# Editing a nanobody against a Flavobacteriaceae cytoplasmic protein

A phenylalanine ends the chain of the target, a cytoplasmic protein from Flavobacteriaceae, adding an aromatic ring to a largely helical site. The sequence shown may be one domain of the protein.

Target: MLPDQQFLIDTAKMRMPFGKYKGTYLVDIPEYYLVWYKNKGFPEGKLGKMMGLVYELQLNGLDDVLRKIKLHF

Starting nanobody: QVQLQESGGGLVQAGGSLRLSCTTSGFTSGVYRDSWFRQAPGEEREFVGEIWNIADITRYADSVKGRFTISRDNAKNTFYLQMNSLKTEDTAVYYCARLPVTTPPYSNSPDVPWGQGTQVTVSS

In silico complex, binder last:
Amino acid sequence: MLPDQQFLIDTAKMRMPFGKYKGTYLVDIPEYYLVWYKNKGFPEGKLGKMMGLVYELQLNGLDDVLRKIKLHF
Amino acid sequence: QVQLQESGGGLVQAGGSLRLSCTTSGFTSGVYRDSWFRQAPGEEREFVGEIWNIADITRYADSVKGRFTISRDNAKNTFYLQMNSLKTEDTAVYYCARLPVTTPPYSNSPDVPWGQGTQVTVSS
């Protein structure tokens, strides 16, 4: 998937709105928790898509990319 | 149809400078890491550096850090590799590539379109 610029920025700044990691930046959510969501299904809508992007970036060792984006935008 | 074209290679004396260009066309919109790689005779292709198309976020291989600088001109669909303080060890064919931002950063041969390369030869 090739995210556009605004979606990448939104993902980098997004905080989990509920659950165990409420208030935590998505990029800071532990991998095991995102894997659990991957297996049961991410939430519908934009949040689920952003969590999916974070999961993919973490899997590929690219989570620092989101931290750099946050600093620049 | 995506295309990449490297240019600017040549023969240069050690300590000299050279500027390479990569002109791109046909790519879908998105966030890319615009990247330079090189391959010396008898060696595997290696990462040189990258610049993101949406910000001045750069990363360089340790062997070139401080000597090479990557820049871009989005209006011209072109990004550049400024090579300074060249060493004989920098002799290689230089390739450009546009990597989707999700491409693993440690890959030396990502499954992406490649240009034909441009030869840089550094003489002592």

All structures and binding outcomes here are computed, not measured. Numbering runs sequentially along each chain, without an antibody scheme. Each mutant is made from and compared with the parent, the best design so far. Residues belong to the binder unless marked as the target's.

## Y106→H

Y106 in CDR3 has no steady target contact. Is this mutant's predicted binding stronger or weaker?

Prediction: Neither; about equal, so the parent stays. Histidine also finds no partner, which may explain the tolerance. A new hydrogen bond from the T102 backbone to target N60 brings no evident benefit.

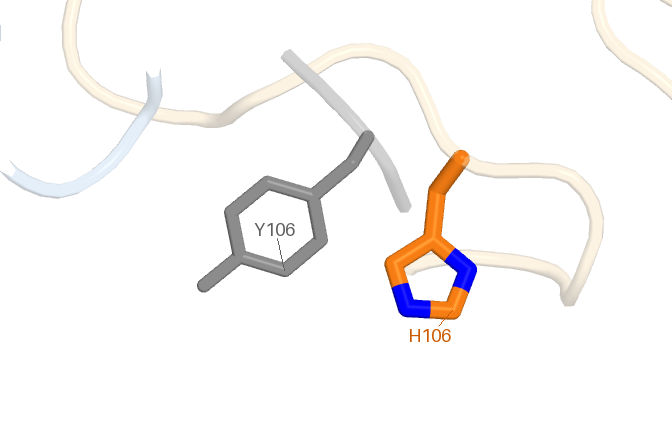
Y106→H, with the old binder laid onto the new pose; close-ups show old side chains gray, new ones orange and nearby target residues (none here) blue. In every panel, a dashed line is a polar contact in that particular model; only those that persist from model to model count as bonds in the text.

## I54→W

I54 in CDR2 rests against target Q5. Does tryptophan weaken or strengthen the modelled association?

Prediction: Weakens it. The mutant cannot be placed reliably on the target, perhaps because the double ring needs more room than this position offers.

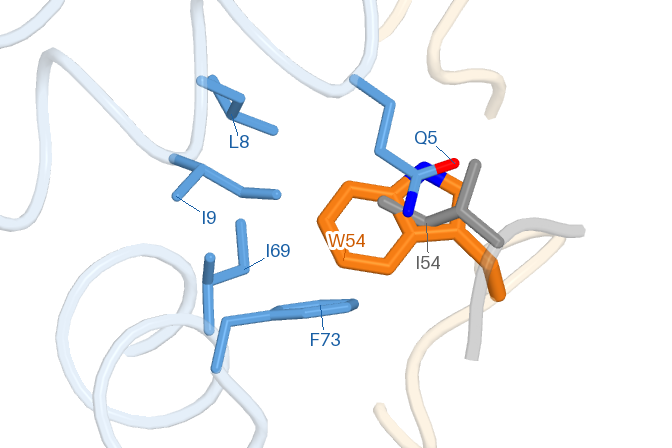
I54→W with target Q5, L8, I9, I69 and F73.

## D34→M

D34 in CDR1 makes no lasting contact with the target. Does methionine push predicted affinity up or down?

Prediction: Up, and this mutant becomes the parent. M34 makes no lasting contact either. Elsewhere, I54 reaches target F73, R59 forms a salt bridge with target D64, and the T102 backbone hydrogen-bonds to target N60, while P100 eases away from target L2. The effect seems indirect, possibly a resettling of the loops once the charge is gone.

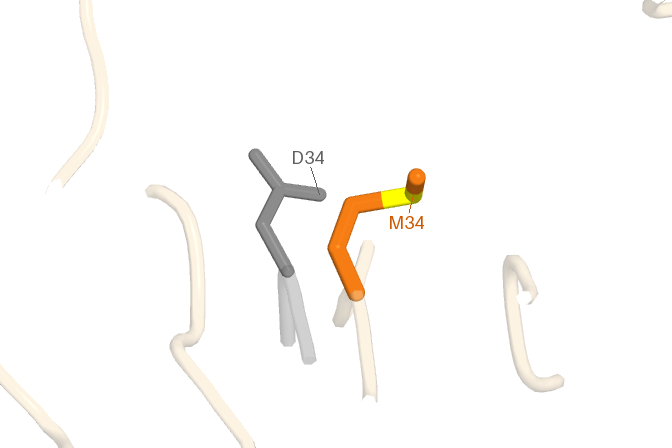
D34→M, with no target residue near enough to draw.

## P100→G

P100 in CDR3 only grazes target L2. How would you describe glycine's expected impact on binding?

Prediction: Positive, most likely, and the edit is kept. G100 has no steady partner, so contacts do not explain the gain. Removing proline's rigid ring may let the loop settle more comfortably.

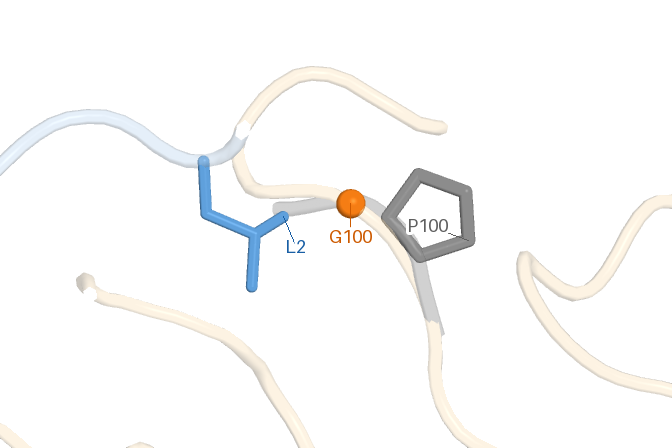
P100→G with target L2.

## D111→S

D111 in CDR3 just brushes target L2. Would you rate serine as positive, negative or null for computed affinity?

Prediction: Positive, most likely, and the edit carries forward. S111 does not steadily engage the target. Shedding a negative charge might help, but the contacts offer no explanation.

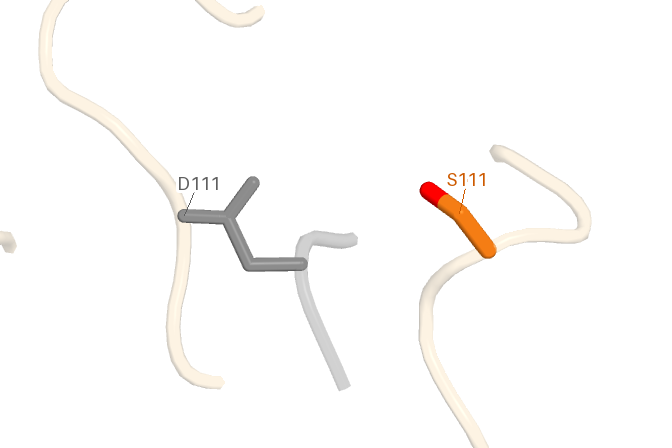
D111→S, with the old binder laid onto the new pose and no target residue in range.

## W52→N

W52 in CDR2 lies against target V65. Would one anticipate this mutant binding less well than the parent?

Prediction: Yes, far weaker binding is anticipated, and no dependable pose emerges. Small, polar asparagine probably cannot replace the broad hydrophobic face that tryptophan offers the target helix.

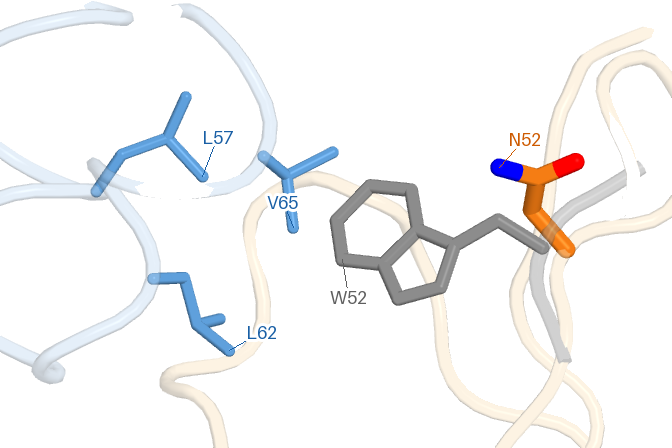
W52→N laid onto the parent's pose, with target L57, L62 and V65.

## T102→I

T102 in CDR3 touches target E56, and its backbone hydrogen-bonds to target N60. Which word fits predicted binding with isoleucine: stronger or weaker?

Prediction: Weaker. I102 still touches target E56 but loses the hydrogen bond. P104 also parts from target N60, and I57 from target V65. The larger, nonpolar side chain may fit this polar patch poorly and shift the loop.

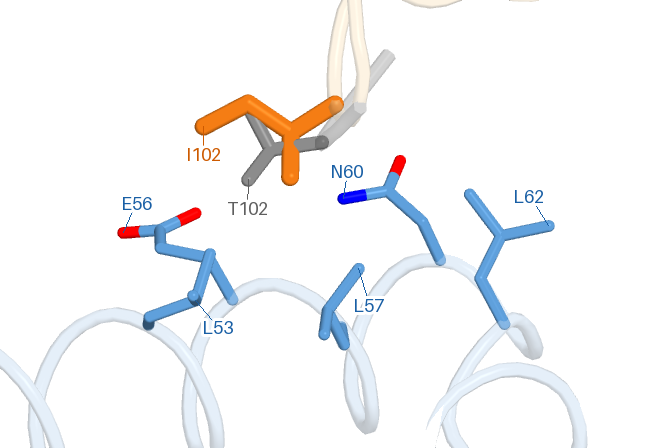
T102→I with target L53, E56, L57, N60 and L62.

## A55→N

A55 in CDR2 nestles against target H72 and F73. Does asparagine weaken or strengthen the computed association?

Prediction: Weakens it greatly. N55 keeps both contacts and adds a hydrogen bond to target H72, so the contacts leave the loss unexplained. Fitting a larger, polar group beside these rings may cost more than the bond returns.

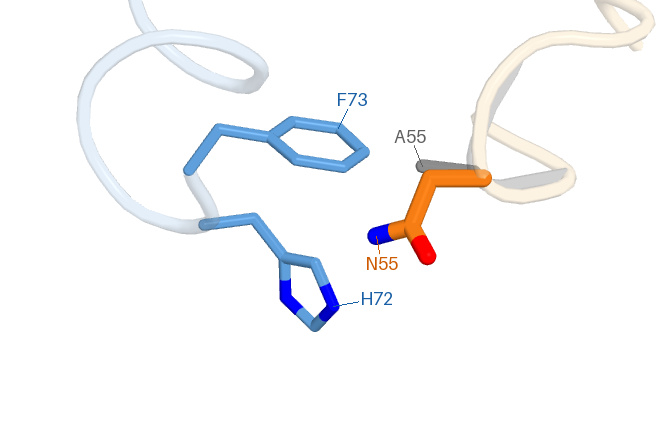
A55→N with target H72 and F73.

## R59→E

R59 in CDR2 forms a salt bridge with target D64 and a hydrogen bond to the backbone of target G61. In your opinion, does glutamate move predicted affinity up or down?

Prediction: Down. E59 loses both interactions, probably because its carboxylate repels target D64 and cannot donate a hydrogen bond.

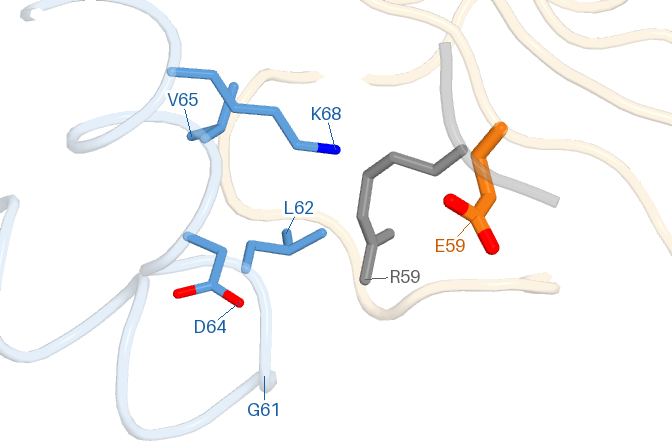
R59→E with target G61, L62, D64, V65 and K68.

## T102→N

The parent's T102 meets target E56 and bonds through its backbone to target N60. What is asparagine's expected impact on binding?

Prediction: Negative, most likely. N102 keeps the backbone bond and adds a hydrogen bond to target E56, so lost bonds are not the cause. Since isoleucine also falls short, threonine's combination of compact shape and hydroxyl may be what matters.

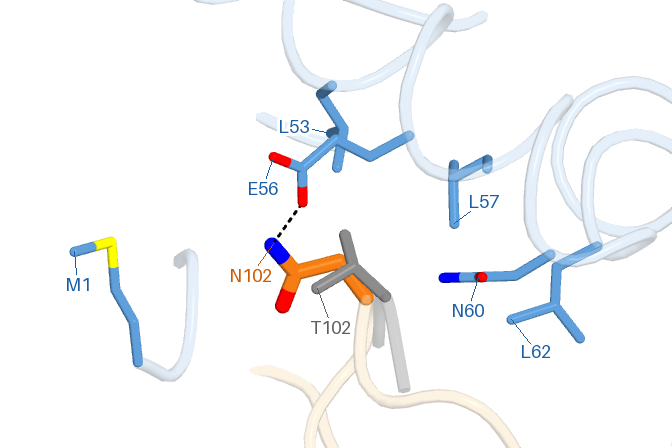
T102→N with target residues including E56, L57 and N60.

## P105→Q

P105 in CDR3 leans on target L62. Is glutamine positive, negative or null for modelled affinity?

Prediction: Null, most likely, and the parent stays. Q105 preserves the contact, suggesting that it does not depend on proline's ring.

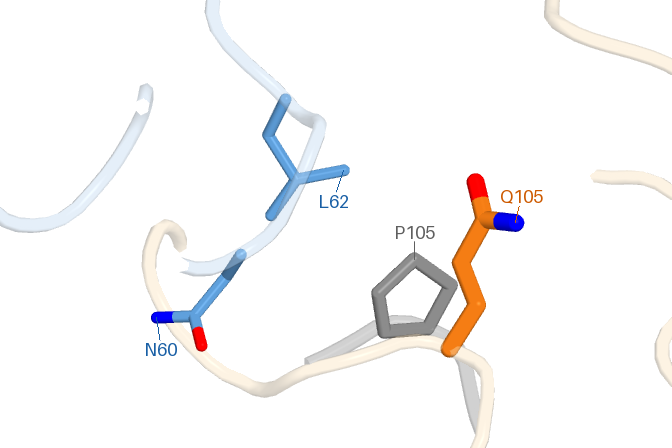
P105→Q with target N60 and L62.

## V101→L

V101 in CDR3 sits against target P3. Would you expect this mutant to bind less well than the parent?

Prediction: Yes, weaker binding is expected. L101 touches both target P3 and L8, but Y32 loses target L2 and I57 loses target V65. The longer side chain may gain its reach by nudging the rest of the binder out of place.

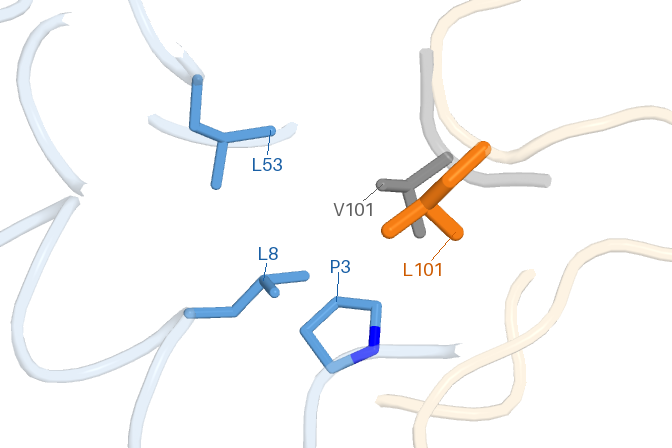
V101→L with target P3, L8 and L53.

## R59→Y

The parent's R59 pairs with target D64 and hydrogen-bonds to the backbone of target G61. Is predicted binding stronger or weaker with tyrosine?

Prediction: Stronger, and this mutant becomes the parent. Y59 hydrogen-bonds to target D64 and the backbone of target V65, and lies against target K68. Taken with the glutamate result, this suggests that the position benefits from a hydrogen-bond donor but needs no positive charge. The ring may add useful packing.

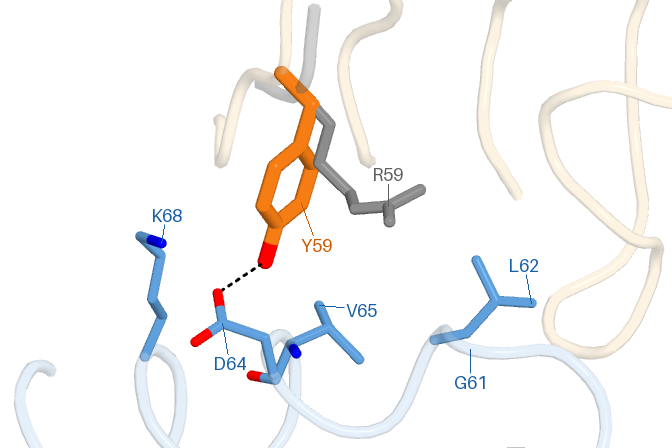
R59→Y with target G61, L62, D64, V65 and K68.

## I57→L

I57 in CDR2 fits against V65, K68 and I69 on a target helix. Does leucine weaken or strengthen the modelled association?

Prediction: Weakens it. L57 retains only target K68. The two side chains are the same size, so isoleucine's branching probably matches the hydrophobic face of this helix better.

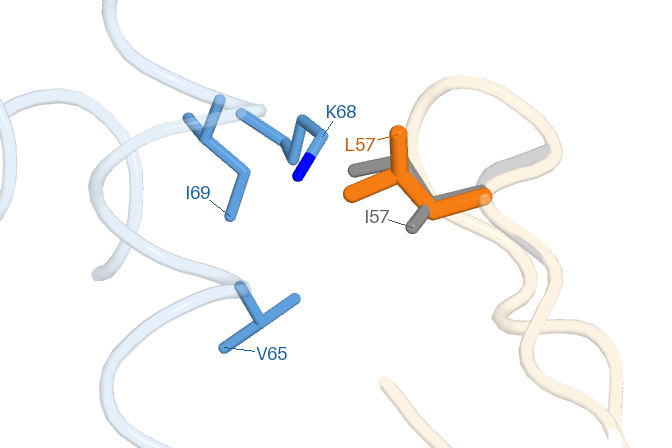
I57→L with target V65, K68 and I69.

## G30→I

G30 in CDR1 skims target L2, P3 and D4. Would isoleucine send computed affinity up or down?

Prediction: Far down, with the binding pose left uncertain. There may be no room for a bulky side chain beside the target's opening loop, or CDR1 may need glycine's backbone freedom.

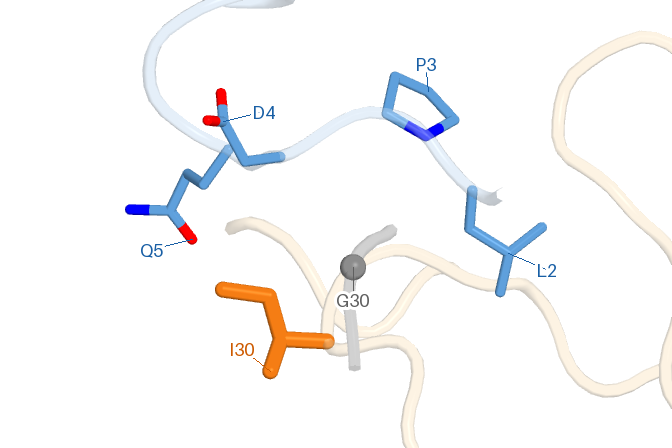
G30→I laid onto the parent's pose, with target L2, P3, D4 and Q5.

## V31→L

V31 in CDR1 shares a backbone-to-backbone hydrogen bond with target P3 and touches target Q5 and L8. How would you describe leucine's predicted impact on binding?

Prediction: Strongly negative, most likely. L31 keeps these contacts. Elsewhere, the N53 backbone gains a hydrogen bond to target Q5 and I54 reaches target I9, while I57 loses target I69. Extra bulk may shift how CDR2 sits, though the contacts hardly explain so large a drop.

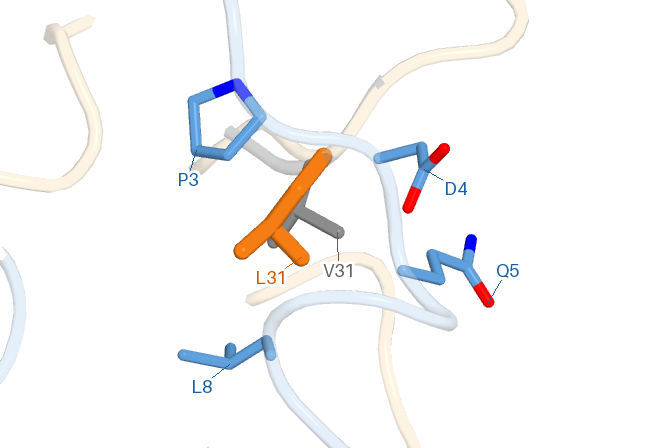
V31→L with target P3, D4, Q5 and L8.

## T102→N with Y59 in the parent

T102 still touches target E56 and bonds through its backbone to target N60. In this parent, does asparagine rate as positive, negative or null for predicted affinity?

Prediction: Strongly negative, most likely, and this time no reliable pose results. The preference for threonine holds in both parents, but no contacts are available to explain the larger penalty.

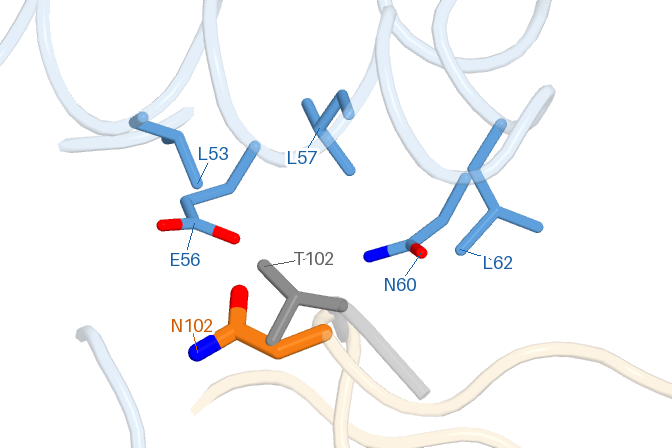
T102→N laid onto the parent's pose, with target L53, E56, L57, N60 and L62.

## What the predictions favor

The best design carries D34→M + R59→Y + P100→G + D111→S. It is predicted to bind far better than the starting nanobody, through a confidently modelled interface.

Best design: QVQLQESGGGLVQAGGSLRLSCTTSGFTSGVYRMSWFRQAPGEEREFVGEIWNIADITYYADSVKGRFTISRDNAKNTFYLQMNSLKTEDTAVYYCARLGVTTPPYSNSPSVPWGQGTQVTVSS

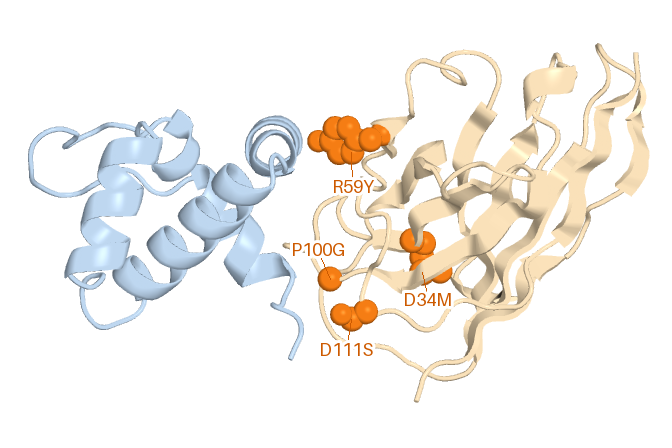
The whole final complex, with the target pale blue, the binder pale orange and side chains changed from the start as orange spheres.

The predictions favor a closely fitted hydrophobic CDR2 along the end of the target chain. W52 covers target V65, I57 spans target V65, K68 and I69, I54 reaches target Q5, I69 and F73, and small A55 meets target H72 and F73. At position 59, they favor a hydrogen-bond donor facing target D64, with tyrosine ahead of arginine.

Near the target's amino terminus, compact residues are preferred: G30, V31 and V101. Threonine is the best residue tried at 102, beside target E56 and N60. M34, G100 and S111 each improve predicted binding without steady contacts of their own, while positions 105 and 106 tolerate the edits tried.

The predictions argue against added bulk at 30, 31, 54 and 101, leucine at 57, asparagine at 52, 55 or 102, isoleucine at 102, and a negative charge facing target D64. At this site, preserving the fit appears to matter more than adding a contact or a hydrogen bond.